Designing a minibinder against a Streptomyces protein

The target is a Streptomyces protein containing an N,N-dimethylformamidase beta subunit-like C-terminal domain, and the sequence used may be only one domain of it. Its site spans strands, loops and helices, mixing many arginines with hydrophobic side chains.

Target sequence: MESARDSGTSLVFLSANTMYWQVELTASPSGPDRLLTCRKRRGPGRSALWRETAPEQQLIGIQYAGRVPEPSPLIVRNAGHWLWEATGAEEGDELPGLVAGEADRYFPRTVLPEHLRRILLAHSPYEDTEGVVRHQETSLYRAPSGALVFASGTFAWSPALDRPGHTDERIQRATANLLDRICKRG

Starting binder, 68 residues: MKKYTAAIETDKKTGKKELEILGSSFSKEEREAIKAYYEAQGFEFVFIEIILDGDIDDEDLDDIEFIN

This is the structural model for those sequences.
Amino acid sequence: MESARDSGTSLVFLSANTMYWQVELTASPSGPDRLLTCRKRRGPGRSALWRETAPEQQLIGIQYAGRVPEPSPLIVRNAGHWLWEATGAEEGDELPGLVAGEADRYFPRTVLPEHLRRILLAHSPYEDTEGVVRHQETSLYRAPSGALVFASGTFAWSPALDRPGHTDERIQRATANLLDRICKRG
Amino acid sequence: MKKYTAAIETDKKTGKKELEILGSSFSKEEREAIKAYYEAQGFEFVFIEIILDGDIDDEDLDDIEFIN
Repeated sequence: MESARDSGTSLVFLSANTMYWQVELTASPSGPDRLLTCRKRRGPGRSALWRETAPEQQLIGIQYAGRVPEPSPLIVRNAGHWLWEATGAEEGDELPGLVAGEADRYFPRTVLPEHLRRILLAHSPYEDTEGVVRHQETSLYRAPSGALVFASGTFAWSPALDRPGHTDERIQRATANLLDRICKRG
Repeated sequence: MKKYTAAIETDKKTGKKELEILGSSFSKEEREAIKAYYEAQGFEFVFIEIILDGDIDDEDLDDIEFIN
């Protein structure tokens, strides 16, 4: 995964705890448009040993923070960013139920990607299994190669795309905006 | 011109700085909690404002320079 980022392949993490979609853009064999290929992958960061030697945060920009026992709102940050364009979401809006299952956040003492300049696109409090208030993060950064690395930081993002009863039009639009941006940048 | 709340986190041990774009919707209490989260881990955490000629974009981050 790090070699793909470093060679310009954008990475899209639409869940938490290192589940991700590898996105490739190639020339279309039948037209002027480019072919977008998306593959669901599991990152190497599920084991405790991996986190000790090559933490998932070094690639993803955020890291597994724990379980979310009761669904909580996802709180929109930087609503003027192109991710949120045409979603109708405004700064500080609460998107109900979209912090659920497991959540990720940034741990400043864990190893970071080089040249990390990251944008918070959501930052949401939740209560953990012990009742302690923690926070969830959705973030974006651009690698020196030009690759975008997006991480939703919640298990609830991907069900919001297509699971009946869980869809959210704002998340669908935001995800489309992300894929459009990746495709147009090459 | 648009204003964005950001933060510079400085590792007190190494002096290394990182930039984070937070947005404008954090209350004073939330900002203090975020700052405390970083300070408890040995960072200096300073809020700054960034002024851009439009909506923030991931490309704009490369042009941001720190002023001491």

All structures and outcomes here come from computer prediction, and none is measured. Each mutant is compared with the baseline, the best design so far, and its replacements are carried forward only where stated. Replacements are always in the binder.

Problem: The starting design has no reliable placement on the target, so its contacts are unknown. What follows from Tyr38Gln in the first helix, Phe43Tyr in the third strand and Asp62Ala in the second helix?

Solution: The set is predicted to weaken binding. Placement stays uncertain, so no contact explains why.

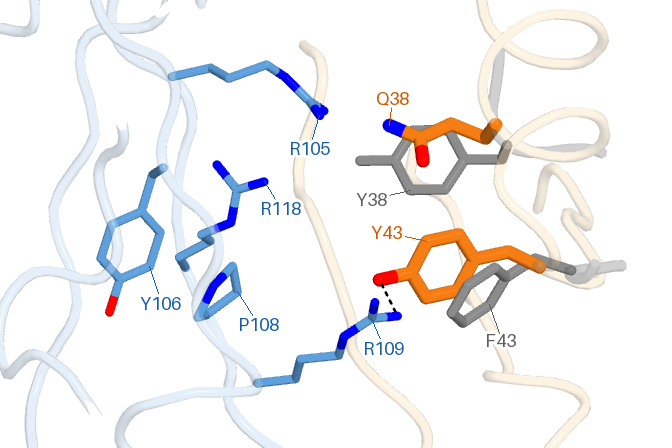
Phe43Tyr and Tyr38Gln, old side chains gray and new ones orange, with target Tyr106, Pro108, Arg109 and Arg118 in blue. Here and below, any dashes link polar atoms that lie close in one sampled model; the discussion ignores those that don't recur across predictions.

Problem: What does Ser24Arg do at a loop position with no known partner?

Solution: The calculation disfavors it, again without a dependable pose to interpret.

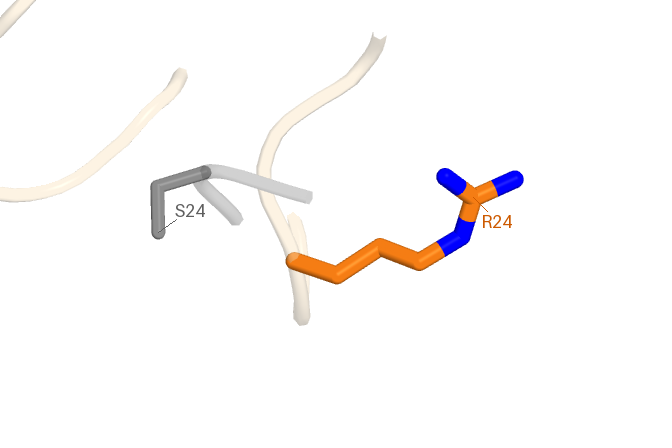
Ser24Arg, with the old binder laid onto the new pose and no target residue close enough to draw.

Problem: Glu59Asp shortens an acid in the second helix. Does that matter?

Solution: It is predicted to be harmless but no help, and the pose remains unsettled.

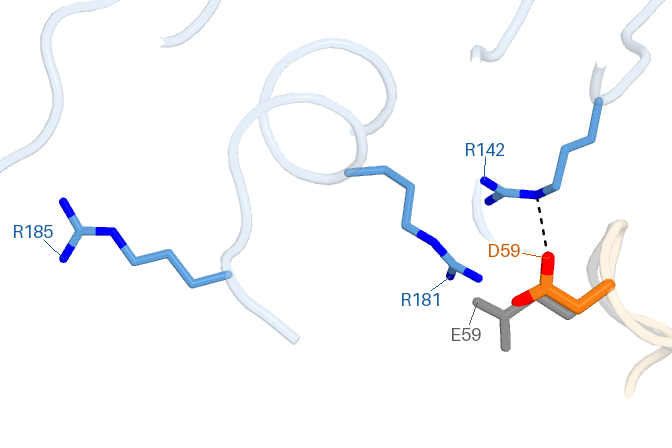
Glu59Asp with target Arg142, Arg181 and Arg185.

Problem: How does the loop replacement Phe26Ile fare alongside Phe43Tyr and, in the second helix, Asp58Thr?

Solution: This mutant is predicted to be harmful. There are no trustworthy contacts to suggest a cause.

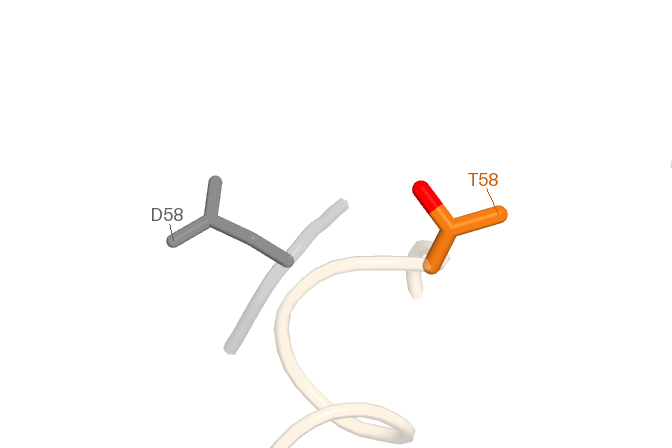
Asp58Thr, with the old binder laid onto the new pose and no target residue within drawing range.

Problem: What about Leu19Pro in the second strand, Tyr37Phe in the first helix and Phe66Tyr in the terminal loop?

Solution: Weaker binding is predicted, still without a clear pose. Proline lacks the amide hydrogen used in strand pairing and may contribute, but its effect is not isolated.

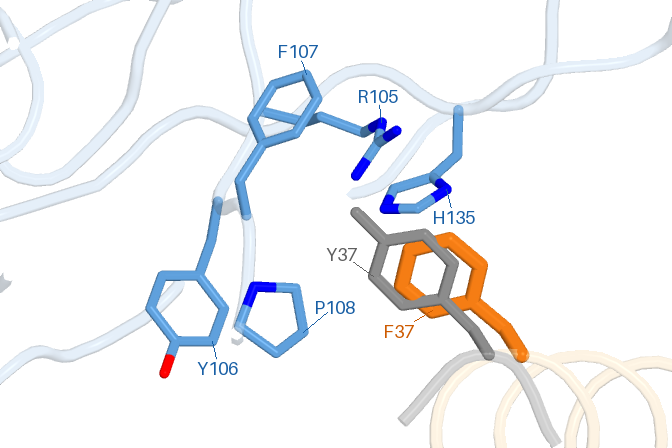
Tyr37Phe with target Arg105, Tyr106, Phe107 and Pro108.

Problem: Glu20Ile exchanges a second-strand acid, its contacts unknown, for a branched hydrophobic residue. What happens?

Solution: It is predicted to strengthen binding greatly and becomes the baseline. The binder now has a well-defined pose, with Ile20 against target Arg118 and Leu120. Isoleucine probably suits both the strand conformation and the nonpolar surface formed by the leucine and the arginine's stem.

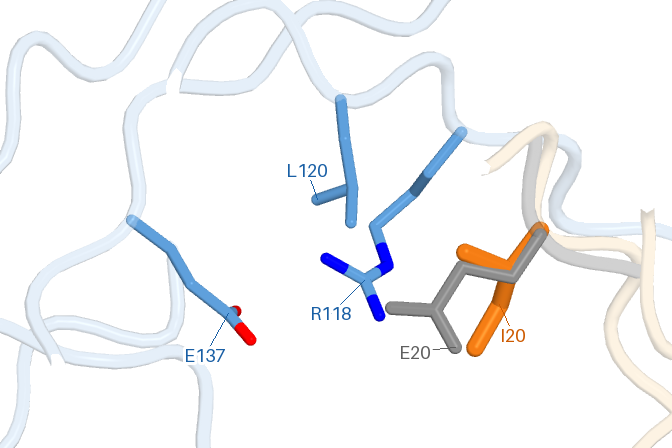
Glu20Ile with target Arg118, Leu120 and Glu137.

Problem: Binder Gln41, in the first helix, rests on target Pro108 and hydrogen bonds through its backbone to Arg109. What does Gln41Asn do?

Solution: Predicted binding is essentially unchanged. Asparagine keeps the backbone bond and loses the proline contact, which therefore seems dispensable.

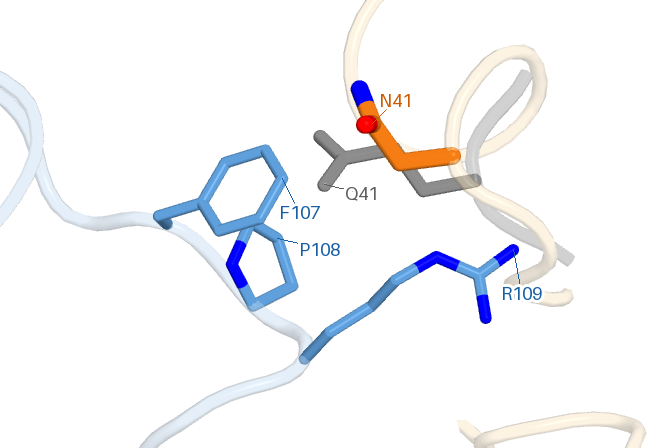
Gln41Asn with target Phe107, Pro108 and Arg109.

Problem: Binder Glu18, in the second strand, touches target Leu112 and Leu116 and forms a salt bridge with Arg118. Binder Asp58 hydrogen bonds to target Trp82, touches Leu140 and pairs with Arg142, which binder Glu59 only grazes. What comes of Glu18Gln, Asp58Glu and Glu59Asp together?

Solution: The calculation strongly favors the set, and all three enter the baseline. Gln18 hydrogen bonds to target Tyr106 and the Pro113 backbone. Glu58 hydrogen bonds to target His81 and Trp82 and reaches Leu148, while both new acids form salt bridges with Arg142 and Arg181. Glutamate's extra length may suit this basic patch, although no single replacement can be credited.

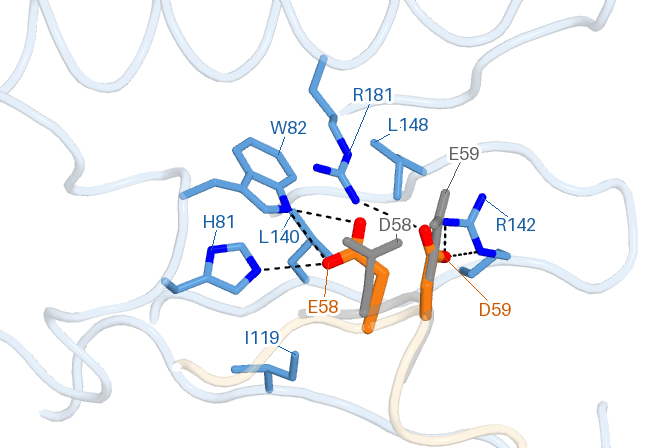
Asp58Glu and Glu59Asp with target His81, Trp82, Arg142, Leu148 and Arg181.

Problem: Binder Gln18 makes the bonds just described. In the binder's loops, Phe26 lies against target Arg77, Leu120 and His123, and Ile56 against target Asn78, His81 and Ile119. How do Gln18Arg, Phe26Ala and Ile56Ala fare?

Solution: They are predicted to be very harmful, and the pose becomes uncertain. Lost hydrophobic bulk, a positive charge near target Arg118, or both could be responsible.

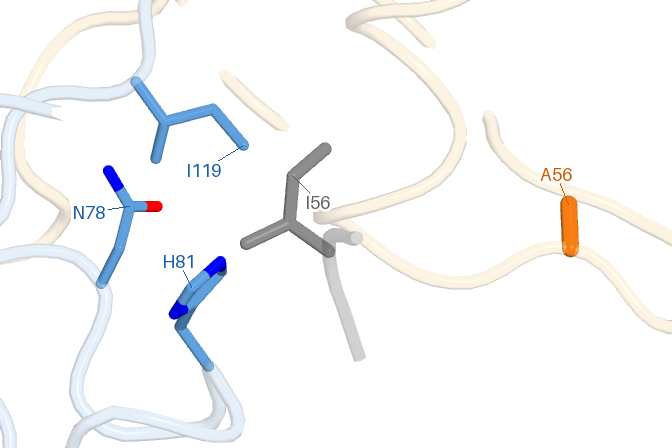
Ile56Ala, laid onto the earlier design's pose, with target Asn78, His81 and Ile119.

Problem: Binder Lys17, in the second strand, shares a backbone hydrogen bond with target His115. What is the effect of Lys17Phe?

Solution: Much weaker binding is predicted. Phe17 loses that bond and only brushes target Glu114. Despite new contacts with target Arg105 and Tyr106, the salt bridges from binder Glu9 to target Arg118 and binder Asp11 to target Arg109 disappear. The ring may disturb how the strand sits.

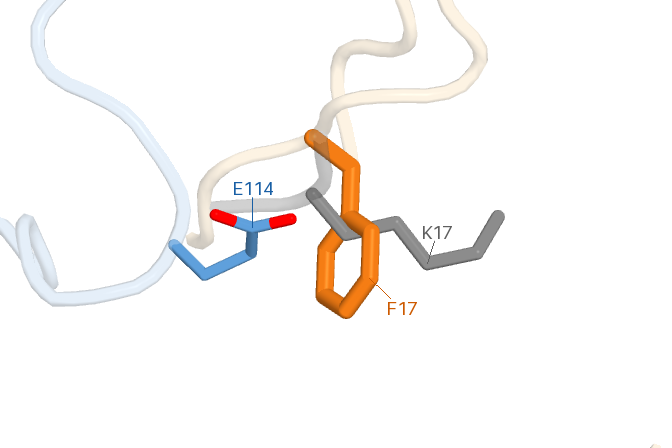
Lys17Phe with target Glu114.

Problem: Binder Ile20 sits against target Arg118 and Leu120. What does Ile20Lys do?

Solution: It is strongly disfavored by the calculation, and no reliable pose remains. Since glutamate and lysine both do poorly here, the position appears to need a hydrophobic side chain more than either charge.

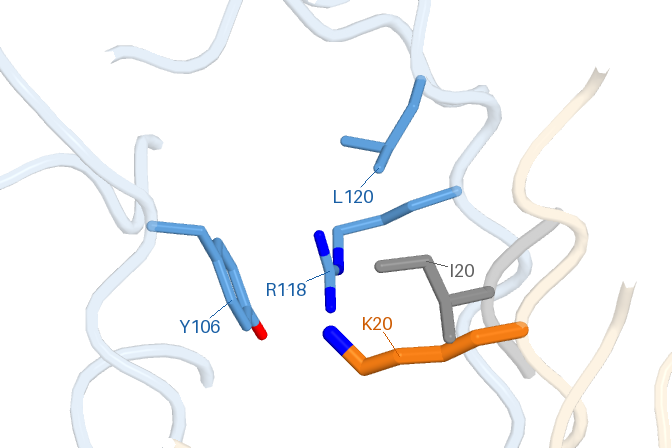
Ile20Lys, laid onto the earlier design's pose, with target Tyr106, Arg118 and Leu120.

Problem: Binder Tyr37 leans on target Arg105 and hydrogen bonds to the Tyr106 backbone. How does Tyr37Glu compare?

Solution: It is predicted to weaken binding sharply. Glu37 gains a salt bridge with target Arg105, but the tyrosine's contacts vanish, as does the bridge from binder Glu30 to target Arg77. The new charge pair apparently cannot make up for those losses.

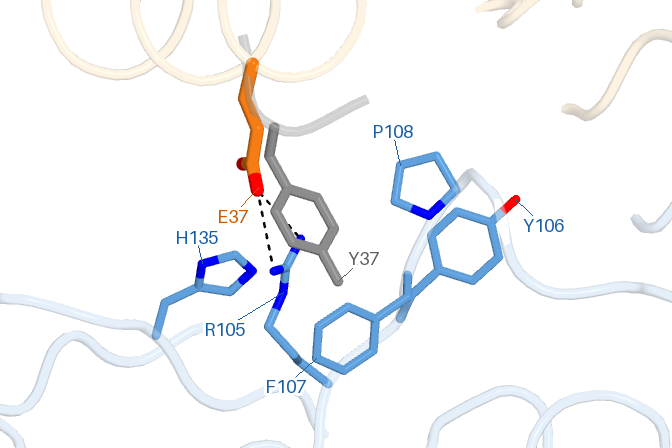
Tyr37Glu with target Arg105, Tyr106, Phe107 and Pro108.

Problem: Binder Asp57, in the loop before the second helix, forms a salt bridge with target Arg181. What follows from Asp57Thr?

Solution: The replacement is predicted to be helpful and joins the baseline. Thr57 settles against target Trp82, perhaps because its methyl group suits the ring. Binder Gln18 gains a hydrogen bond to target Arg118 and binder Asp62 a salt bridge with target Arg142, while binder Ile56 loses its contacts.

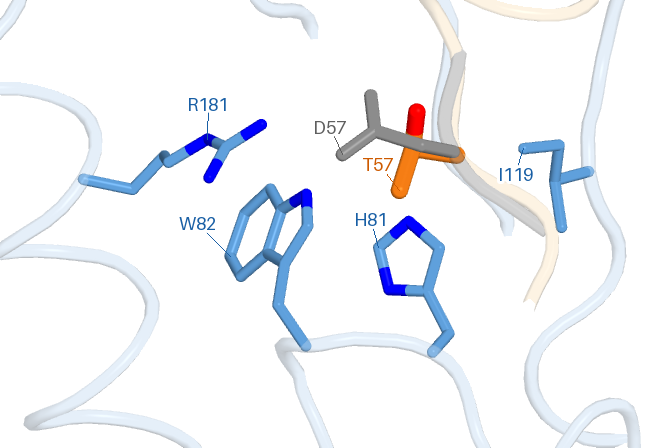
Asp57Thr with target His81, Trp82, Ile119 and Arg181.

Problem: Binder Glu58 now hydrogen bonds to target His81 and Trp82, touches Arg142 and Leu148, and pairs with Arg181. What does Glu58Trp bring?

Solution: A large loss of binding is predicted. Trp58 spreads over target Ile119, Leu140, Tyr141, Arg142 and Leu148, but the acid's polar bonds are gone, along with binder Lys17's backbone bond. These probably matter more than the added packing.

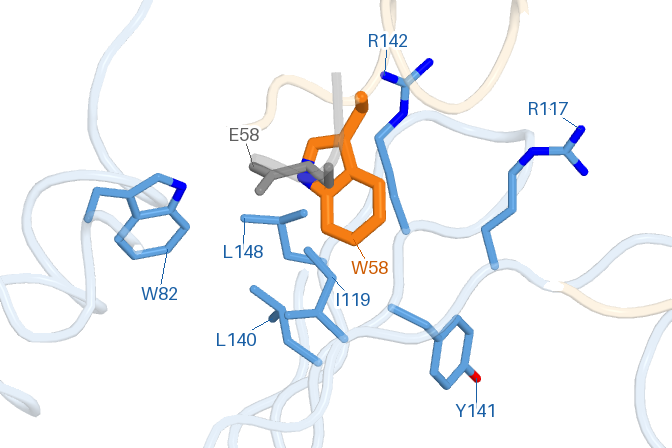
Glu58Trp with target Trp82, Ile119, Leu140, Tyr141, Arg142 and Leu148.

Problem: Starting from the same Glu58 contacts, how does the smaller ring of Glu58Phe fare?

Solution: The calculation heavily disfavors it too. Phe58 covers the same target residues as tryptophan, plus Arg117, and the same bonds are lost. This reinforces the inference that the site prefers a carboxylate.

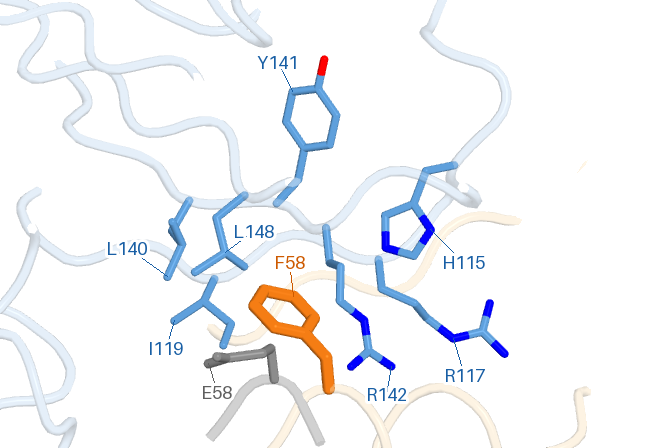
Glu58Phe with target Arg117, Ile119, Leu140, Tyr141, Arg142 and Leu148.

Problem: Binder Asp55, in a loop, touches target Gly80. What happens when Asp55Asn removes its charge?

Solution: The predicted effect is neutral. Asn55 adds a hydrogen bond to the target Gly80 backbone, while binder Phe66 leaves target Arg117. The charge seems unnecessary here.

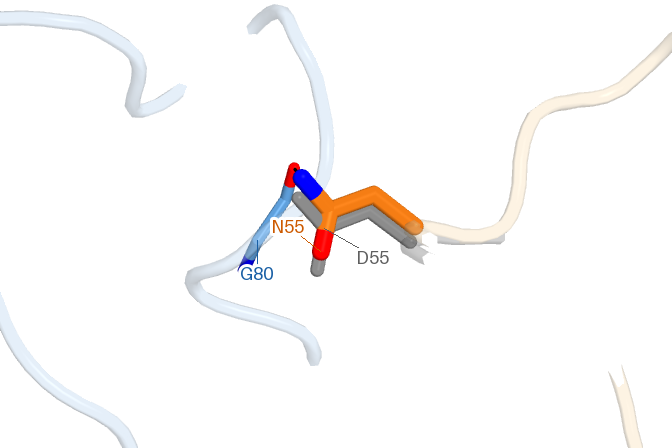
Asp55Asn with target Gly80.

Problem: In the binder's first two strands, Glu9 pairs with target Arg118, Gln18 hydrogen bonds to target Tyr106 and Arg118, and Gly23 skims target Asn78 and Glu91. What do Glu9Ala, Gln18Glu and Gly23Ser do?

Solution: Together they are predicted to weaken binding. Ser23 hydrogen bonds to target Glu91, but Ala9 has no steady partner, Glu18 touches target Tyr106 and Leu116 without hydrogen bonding, and binder Lys17 loses its backbone bond. A looser hold on target Arg118 is a plausible cause, though the replacements cannot be separated.

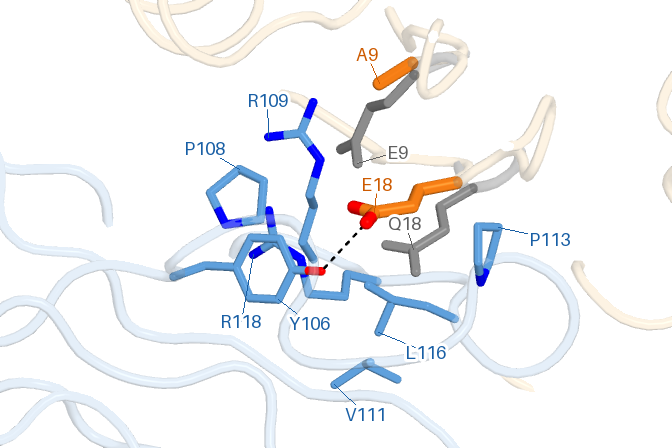
Gln18Glu and Glu9Ala with target Tyr106, Arg109, Leu116 and Arg118.

The best design overall is the Asp57Thr mutant, which also carries Glu18Gln, Glu20Ile, Asp58Glu and Glu59Asp. It is predicted to bind far better than the start, with a confidently modelled interface.

Final sequence: MKKYTAAIETDKKTGKKQLIILGSSFSKEEREAIKAYYEAQGFEFVFIEIILDGDITEDDLDDIEFIN

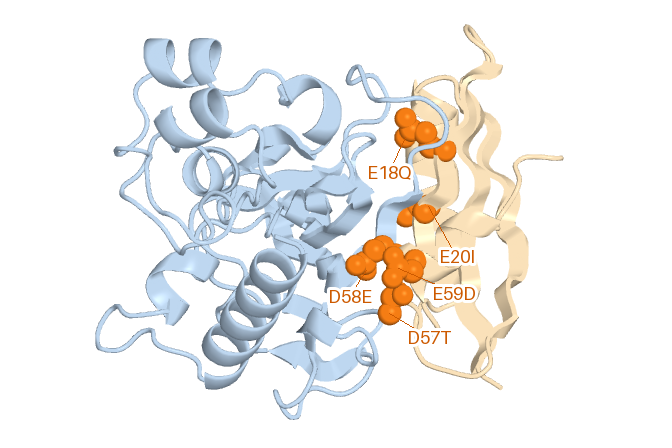
The whole final complex, target pale blue and binder pale orange, with side chains that differ from the start as orange spheres.

The predictions favor a binder whose second strand pairs, through the backbone of residues 17, 19 and 21, with the target stretch from His115 to Leu120. They favor hydrophobic isoleucine at binder position 20, against target Arg118 and Leu120. Binder Glu9 and Gln18 give that arginine polar partners and binder Phe26 covers the leucine, though none of these three is tested alone. At binder position 37, tyrosine is preferred over an acid.

Around the binder's second helix, the predictions favor threonine at 57 against target Trp82 and glutamate at 58 reaching target His81, Trp82 and Arg181, with binder Asp59 and Asp62 facing target Arg142. They argue against a charge at binder position 20, phenylalanine at 17 and aromatic rings at 58, even where a replacement creates new contacts.